We started from a nanobody of 118 residues, modelled against a largely helical patch on a YdhG-like domain-containing protein from Bacteroidota. None of these binders was made or tested, so the structures and binding effects are all predictions.

Here is the target: MAKKTLVNAETEKDVHAFVETVQNEKRKADAKILLEVFKEVTGKEAKMWGKNMIGYGKYSYQRKNGDEFEWFRTGFSPAKAHMSLYMTYDVNTETELLNNLGKHKTGKGCLYVKSLSDVDMNILKQLIEKSYQLKR

And here is the starting design: QVQLVESGGGLVQPGGSLRLSCAASGFTLSHYVMIWVRQAPGKGPEWIAYIYGSVVILRDDSTKGRFTISRDNAKNTLYLQMTSLKPEDTALYYCARYGNIPRTSGYRGPGTQVTVSS

The predicted pose of the binder on its target:
Amino acid sequence: MAKKTLVNAETEKDVHAFVETVQNEKRKADAKILLEVFKEVTGKEAKMWGKNMIGYGKYSYQRKNGDEFEWFRTGFSPAKAHMSLYMTYDVNTETELLNNLGKHKTGKGCLYVKSLSDVDMNILKQLIEKSYQLKR
Amino acid sequence: QVQLVESGGGLVQPGGSLRLSCAASGFTLSHYVMIWVRQAPGKGPEWIAYIYGSVVILRDDSTKGRFTISRDNAKNTLYLQMTSLKPEDTALYYCARYGNIPRTSGYRGPGTQVTVSS
Repeated sequence: MAKKTLVNAETEKDVHAFVETVQNEKRKADAKILLEVFKEVTGKEAKMWGKNMIGYGKYSYQRKNGDEFEWFRTGFSPAKAHMSLYMTYDVNTETELLNNLGKHKTGKGCLYVKSLSDVDMNILKQLIEKSYQLKR
Repeated sequence: QVQLVESGGGLVQPGGSLRLSCAASGFTLSHYVMIWVRQAPGKGPEWIAYIYGSVVILRDDSTKGRFTISRDNAKNTLYLQMTSLKPEDTALYYCARYGNIPRTSGYRGPGTQVTVSS
């Protein structure tokens, strides 16, 4: 089986240099905090994936045609309108944690916050840990 | 019972220096994102600096490298070293735990007044 490269594959781009390009000062500060939080929870170094995603850990999966792909286990992206947190599973199953997290929005596999000042850091760390440890 | 108590403020001449302290009890400072904030009369709160683990973030646009944040884990105390003080630095300075914690509230201290005047 040949390993295929996704459009948003892991890159060698400098994560810290990318974070310095964030124009919103509060989001930039939050991103720097998240670099440490994700490293602490996952024990992994941050890697750039695609254009603007910061990923931690890696796993392989196989599509129906037999091609193998890689993806990060958990991560985040400082977007213009919000901080995207890539939980890589349906985070809505975590009803108790989400009820105690603070202001957020969810999508399938994603958690969106405008600022870390809106959320409980200890609850967020638990969500990140569950995301990282998910069996694949 | 979480408590934060600031000290070290006072009246100082322009160009002077002050070291503010924030003593914490009831929790371990290093387990949380800690922040220094100031609030001048008639203005909204202005964040100054964050610290978490080895990460230190200073707001450069207002302090221009004049302020340094640090933490002494053995004393469970947060510090703000201020140098080259200006009249516009006059404000109530307080420390806080960063984050929205509905069940544990985002605790802050009562603050310490810094007044920079001739």

Numbering runs sequentially along each chain, without an antibody scheme. The binder's V33 in CDR1, with Y50, V55 and I57 in CDR2, lay along the target helix bearing A29, K32, I33 and E36. Binder Y52 reached target E40 and K125, while Y98 in CDR3 rested on target L116 and S117. Each step was made from, and compared with, the best variant so far, which I'll call the working design.

## Step 1: I57L

Binder I57 sat against target A29 and I33. I57L was expected to leave affinity intact, and we kept isoleucine. Leucine held on to target A29 and traded I33 for K32, which binder V55 stopped touching. The position apparently accepted either hydrophobic shape.

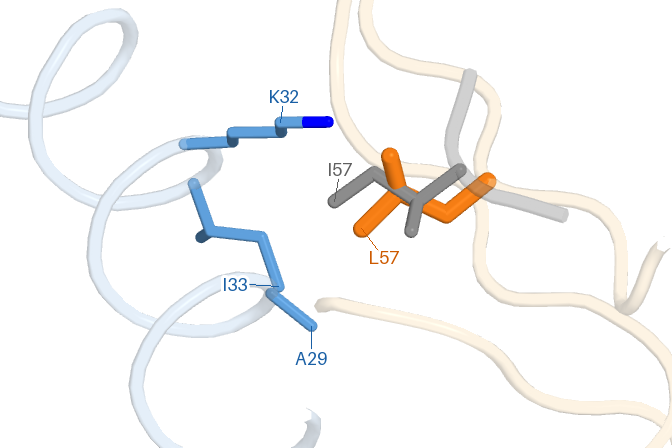
I57L is shown with target A29, K32 and I33, with the old side chain gray, the new one orange and target residues blue. Each close-up shows one of several predicted models, with close polar atoms joined by dashes; some don't hold up in repeat predictions, and the text doesn't count them.

## Step 2: G53K and R103G

Let's talk about G53K with R103G. Binder G53 grazed target E36, and R103 grazed target N100. The pair made little difference to predicted binding, so neither was carried forward. K53 leaned on target E36 and formed a salt bridge with E40, while G103 made no lasting contact. An attractive new charge pair did not guarantee a better design.

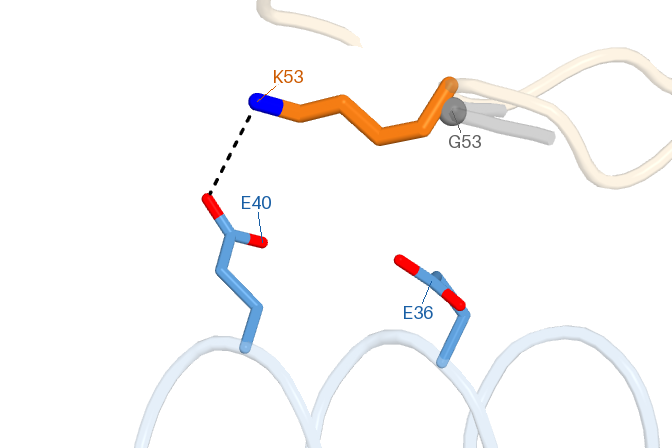
G53K is shown with target E36 and E40.

## Step 3: Y98V

Besides resting on target L116 and S117, binder Y98 hydrogen-bonded to D30, S115 and the S117 backbone. In silico, the Y98V variant's affinity declined, and tyrosine stayed. Valine kept only the packing against target S117, probably because it was too short to span the site and had no hydroxyl to offer.

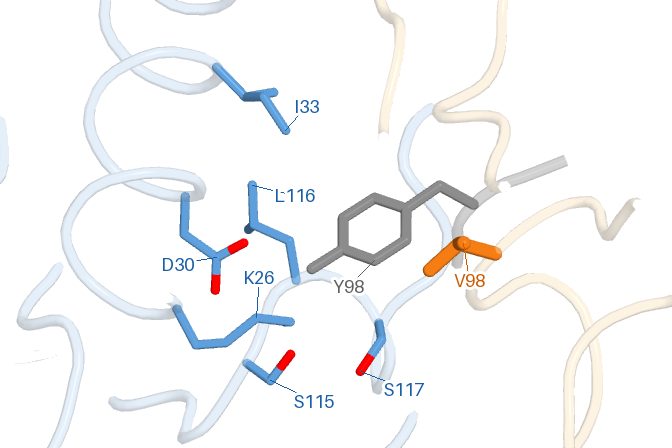
Y98V is shown among target K26, D30, I33, S115, L116 and S117.

## Step 4: P102R

Binder P102, in CDR3, had no consistent partner on the target. The P102R change seemed to do nothing to predicted binding, and we left it behind. Arginine only brushed target N99, suggesting a position at the fringe of the interface.

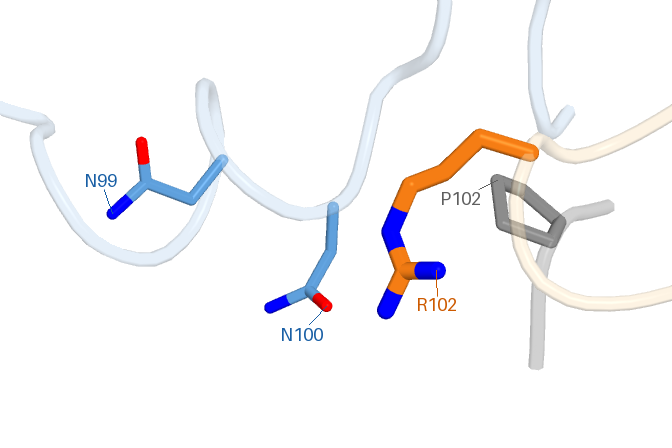
P102R is shown with target N99 and N100.

## Step 5: R103G

Next came R103G alone, removing the arginine that skimmed target N100. The model said this strengthened the interface, and it became the working design. Glycine made no steady contact, so the contacts don't explain the gain. Looking back, G53K may have cancelled this benefit in step 2.

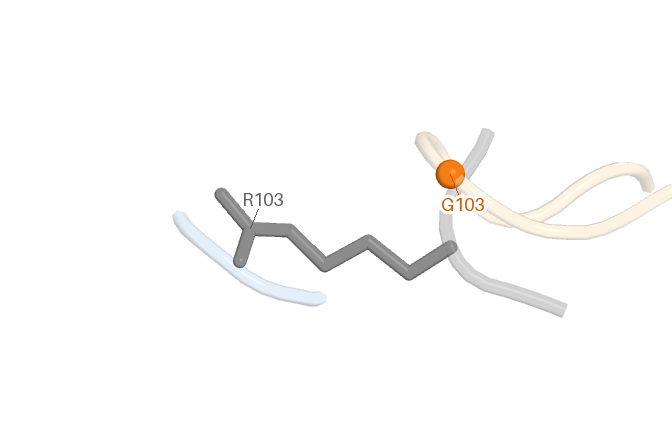
R103G is shown with the old binder laid onto the new pose and no target residue close enough to draw.

## Step 6: V55L and Y98F

Binder V55 touched target K32 and E36, while Y98 now bonded to D30 and lay against L116 and S117. Predicted affinity after V55L and Y98F stood below that of the working design, and both were dropped.

L55 added target I33, and F98 kept its packing but lost the hydrogen bond. Elsewhere, binder I57 lost target I33, and binder N100 lost a backbone bond to target S117. The larger leucine may have nudged the binder aside, though this step could not separate the mutations.

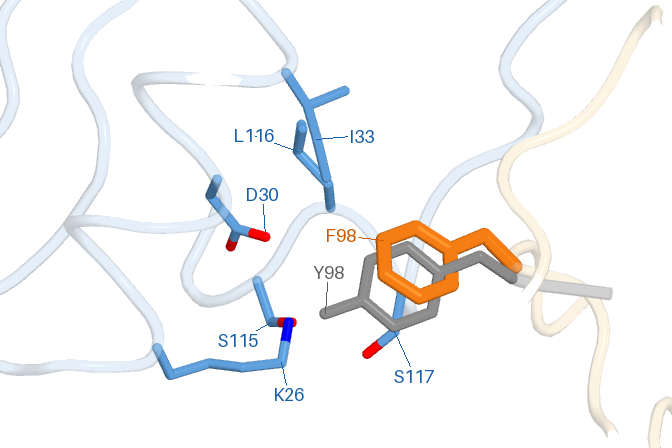
Y98F is shown among target K26, D30, I33, S115, L116 and S117.

## Step 7: G53K and Y98E

These mutations replaced the glycine near target E36 and the tyrosine contacting target D30, L116 and S117. Together, G53K and Y98E were expected to lower affinity sharply, and we discarded them. The model found no reliable placement for the binder, leaving no new contacts to read. Swapping an aromatic ring for a negative charge near target D30 was a plausible cause, but G53K may have contributed.

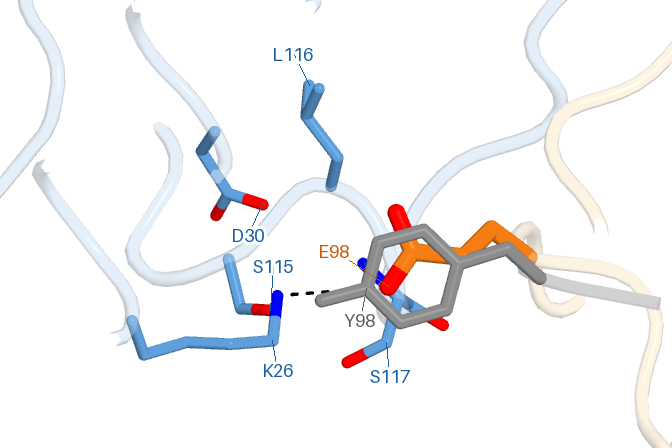
Y98E is shown with target K26, D30, S115, L116 and S117.

## Step 8: Y32W and Y52F

Let's turn to Y32W with Y52F. Binder Y32 hydrogen-bonded to target N122. Y52 nestled among target I33, E36, V37 and K125, bonding to E40 and K125. The pair badly hurt predicted binding and was set aside. Again, the binder could not be placed with confidence. Both mutations removed a hydroxyl, and tryptophan added bulk, so either could have been responsible.

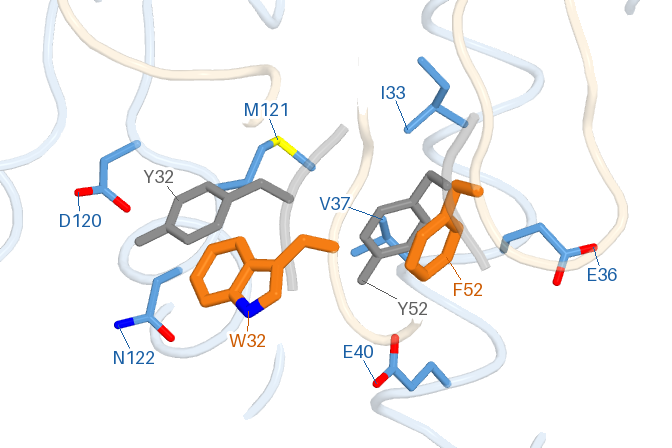
Y52F and Y32W are shown with target I33, E36, V37, E40, D120, M121 and N122.

## Step 9: H31N

Binder H31, in CDR1, made only glancing contact with target M121, N122 and K125. In silico, the H31N variant's affinity improved, and we carried it forward. The backbone of N31 now hydrogen-bonded to target K125. Perhaps the smaller side chain let the loop settle closer.

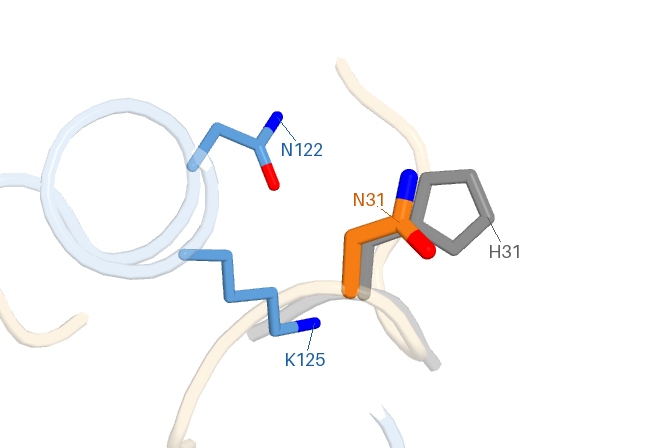
H31N is shown with target N122 and K125.

## Step 10: G103R

Binder G103 had no regular target contact, and G103R restored the original arginine. The change seemed to hurt predicted binding, so glycine stayed. Arginine again grazed target N100, while binder Y50 gained packing on target I33 and Y98 a bond to D30. Those gains don't explain a decline, but the result agreed with step 5.

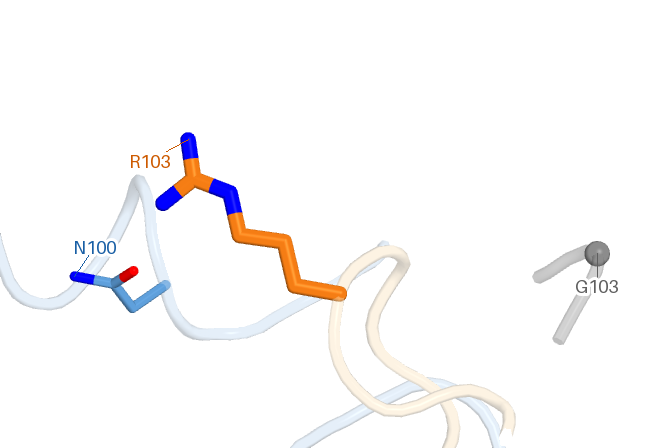
G103R is shown near target N100, with the old binder laid onto the new pose.

## Step 11: P102D

P102D put an acid in place of the binder proline, which still lacked a target partner. The model said the interface was about as strong as before, and we kept proline. Aspartate merely skimmed target K103. With neither charge making a difference, this position probably contributed little directly.

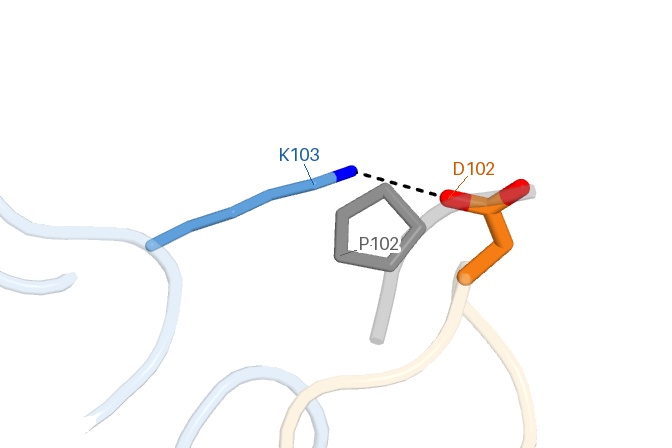
P102D is shown with target K103.

## Step 12: N31D and Y32K

Binder N31 had its backbone bond to target K125, while Y32 bonded to D120 and N122 and lay against M121 and N122. Computed affinity after N31D and Y32K stood far below that of the working design, which we retained.

Neither new residue held a steady contact. Binder Y52 also lost its packing on target K125, and S54 its bonds to E36, although Y50 and Y98 gained contacts. This end of CDR1 had apparently come loose, whether from the new charges, the missing ring or both.

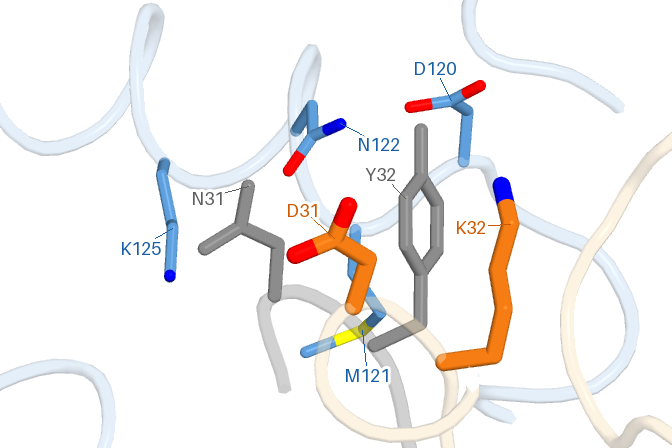
Y32K and N31D are shown with target D120, M121, N122 and K125.

## Step 13: N100I

The binder's own N100 shared a backbone-to-backbone hydrogen bond with target S117. N100I was expected to lower affinity, and asparagine stayed. The bond survived, and binder Y98 even gained contacts with target D30, so the contacts offered no explanation. A branched, greasy side chain may simply have suited this loop less well.

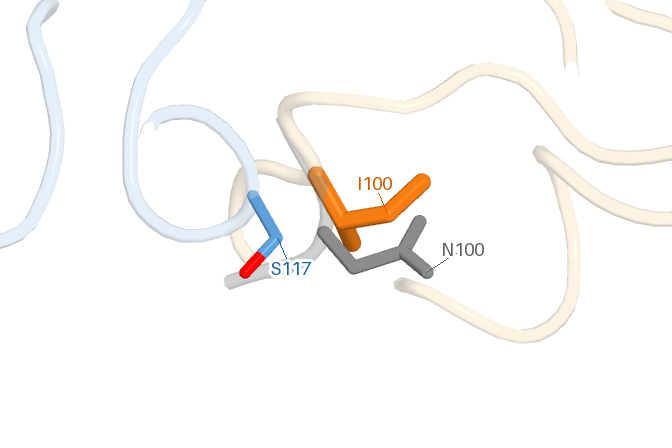
N100I is shown with target S117.

## Step 14: L29F and T104G

Let's talk about L29F in CDR1 and T104G in CDR3, two binder positions without steady target contacts. Together they helped predicted binding, and both entered the working design.

Neither new residue engaged the target. However, binder N31 gained hydrogen bonds to target N122 and K125, and Y98 to D30, while Y52 lost its packing on K125 and S54 its bonds to E36. I would infer an indirect effect on loop shape, without crediting either mutation alone.

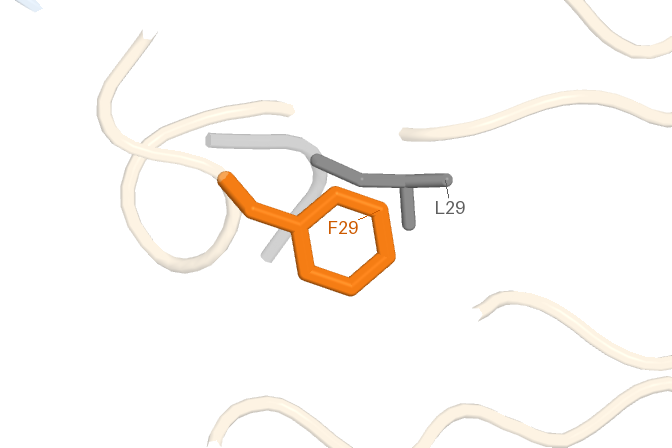
L29F is shown with no target residue near enough to draw.

## Step 15: Y52F

Binder Y52 lay against target I33, E36 and V37 and hydrogen-bonded to E40 and K125. The model said Y52F, this time alone, greatly weakened the interface, so we kept tyrosine. Phenylalanine still touched target E36 and V37 but lost I33 and both bonds. Only a hydroxyl had been removed, which pointed to those bonds as an anchor and could account for much of step 8.

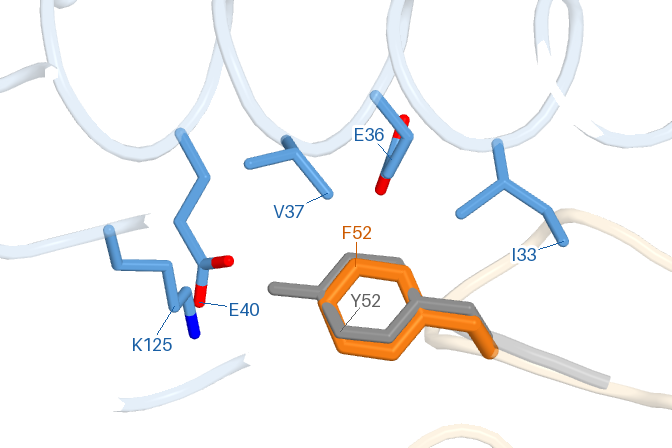
Y52F is shown among target I33, E36, V37, E40 and K125.

## Step 16: S54K

Binder S54, in CDR2, now only brushed target E36. Predicted affinity after S54K stood about level with that of the working design, and serine remained. Lysine brushed the same glutamate without forming a salt bridge. Merely putting an opposite charge nearby was apparently not enough.

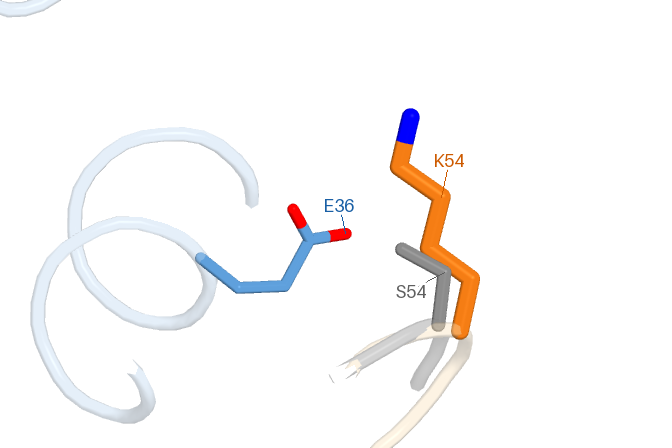
S54K is shown with target E36.

## Step 17: Y98F and P102S

Binder Y98 bonded to target D30 and rested on L116 and S117, while P102 remained unengaged. Y98F with P102S was expected to raise affinity, and we kept both.

F98 preserved the packing without the hydrogen bond, and S102 found no lasting partner. The contacts don't explain the gain, and neither mutation was tried alone. Still, comparison with valine suggested that the ring mattered more than the hydroxyl here. The decline in step 6 may have reflected V55L or the different surrounding sequence.

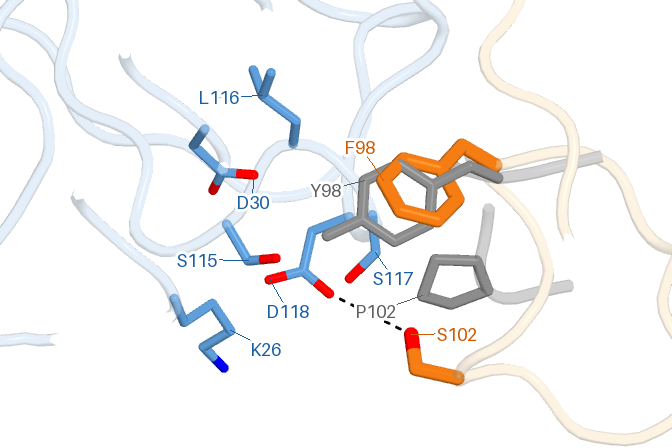
Y98F and P102S are shown with target K26, D30, S115, L116, S117 and D118.

## The overall best design

The best variant carried L29F, H31N, Y98F, P102S, R103G and T104G. It ranked far above the start, with a confidently predicted interface.

Here is its sequence: QVQLVESGGGLVQPGGSLRLSCAASGFTFSNYVMIWVRQAPGKGPEWIAYIYGSVVILRDDSTKGRFTISRDNAKNTLYLQMTSLKPEDTALYYCARFGNISGGSGYRGPGTQVTVSS

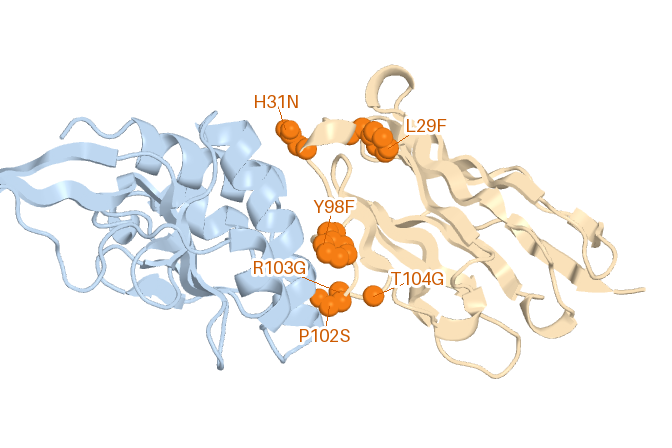
The whole final complex is shown with the target pale blue, the binder pale orange and side chains that differ from the start as orange spheres.

So what does this target want from a binder? Most clearly, the predictions favored tyrosine at binder position 52, with its ring against target I33, E36 and V37 and its hydroxyl bonding to E40 and K125. Nearby, binder V33, Y50, V55 and I57 gave hydrophobic cover to the helix around target I33, with leucine tolerated at 57.

In CDR1, they favored a small, neutral N31 bonding to target N122 and K125, beside an aromatic Y32 against D120, M121 and N122. In CDR3, they favored an aromatic ring at 98 over target L116 and S117. In the final model, that ring was flanked by a salt bridge from binder R97 to target D120 and a backbone bond from binder G99 to target S117. Away from direct contact, binder position 103 did better with glycine than arginine, and F29 with G104 helped as a pair.

The predictions argued against removing the binder's hydroxyl at 52, shrinking 98 to valine, placing isoleucine at 100, or introducing the charged pairs N31D with Y32K and G53K with Y98E. Extra charges at the rim, at binder positions 54 and 102, brought no predicted benefit.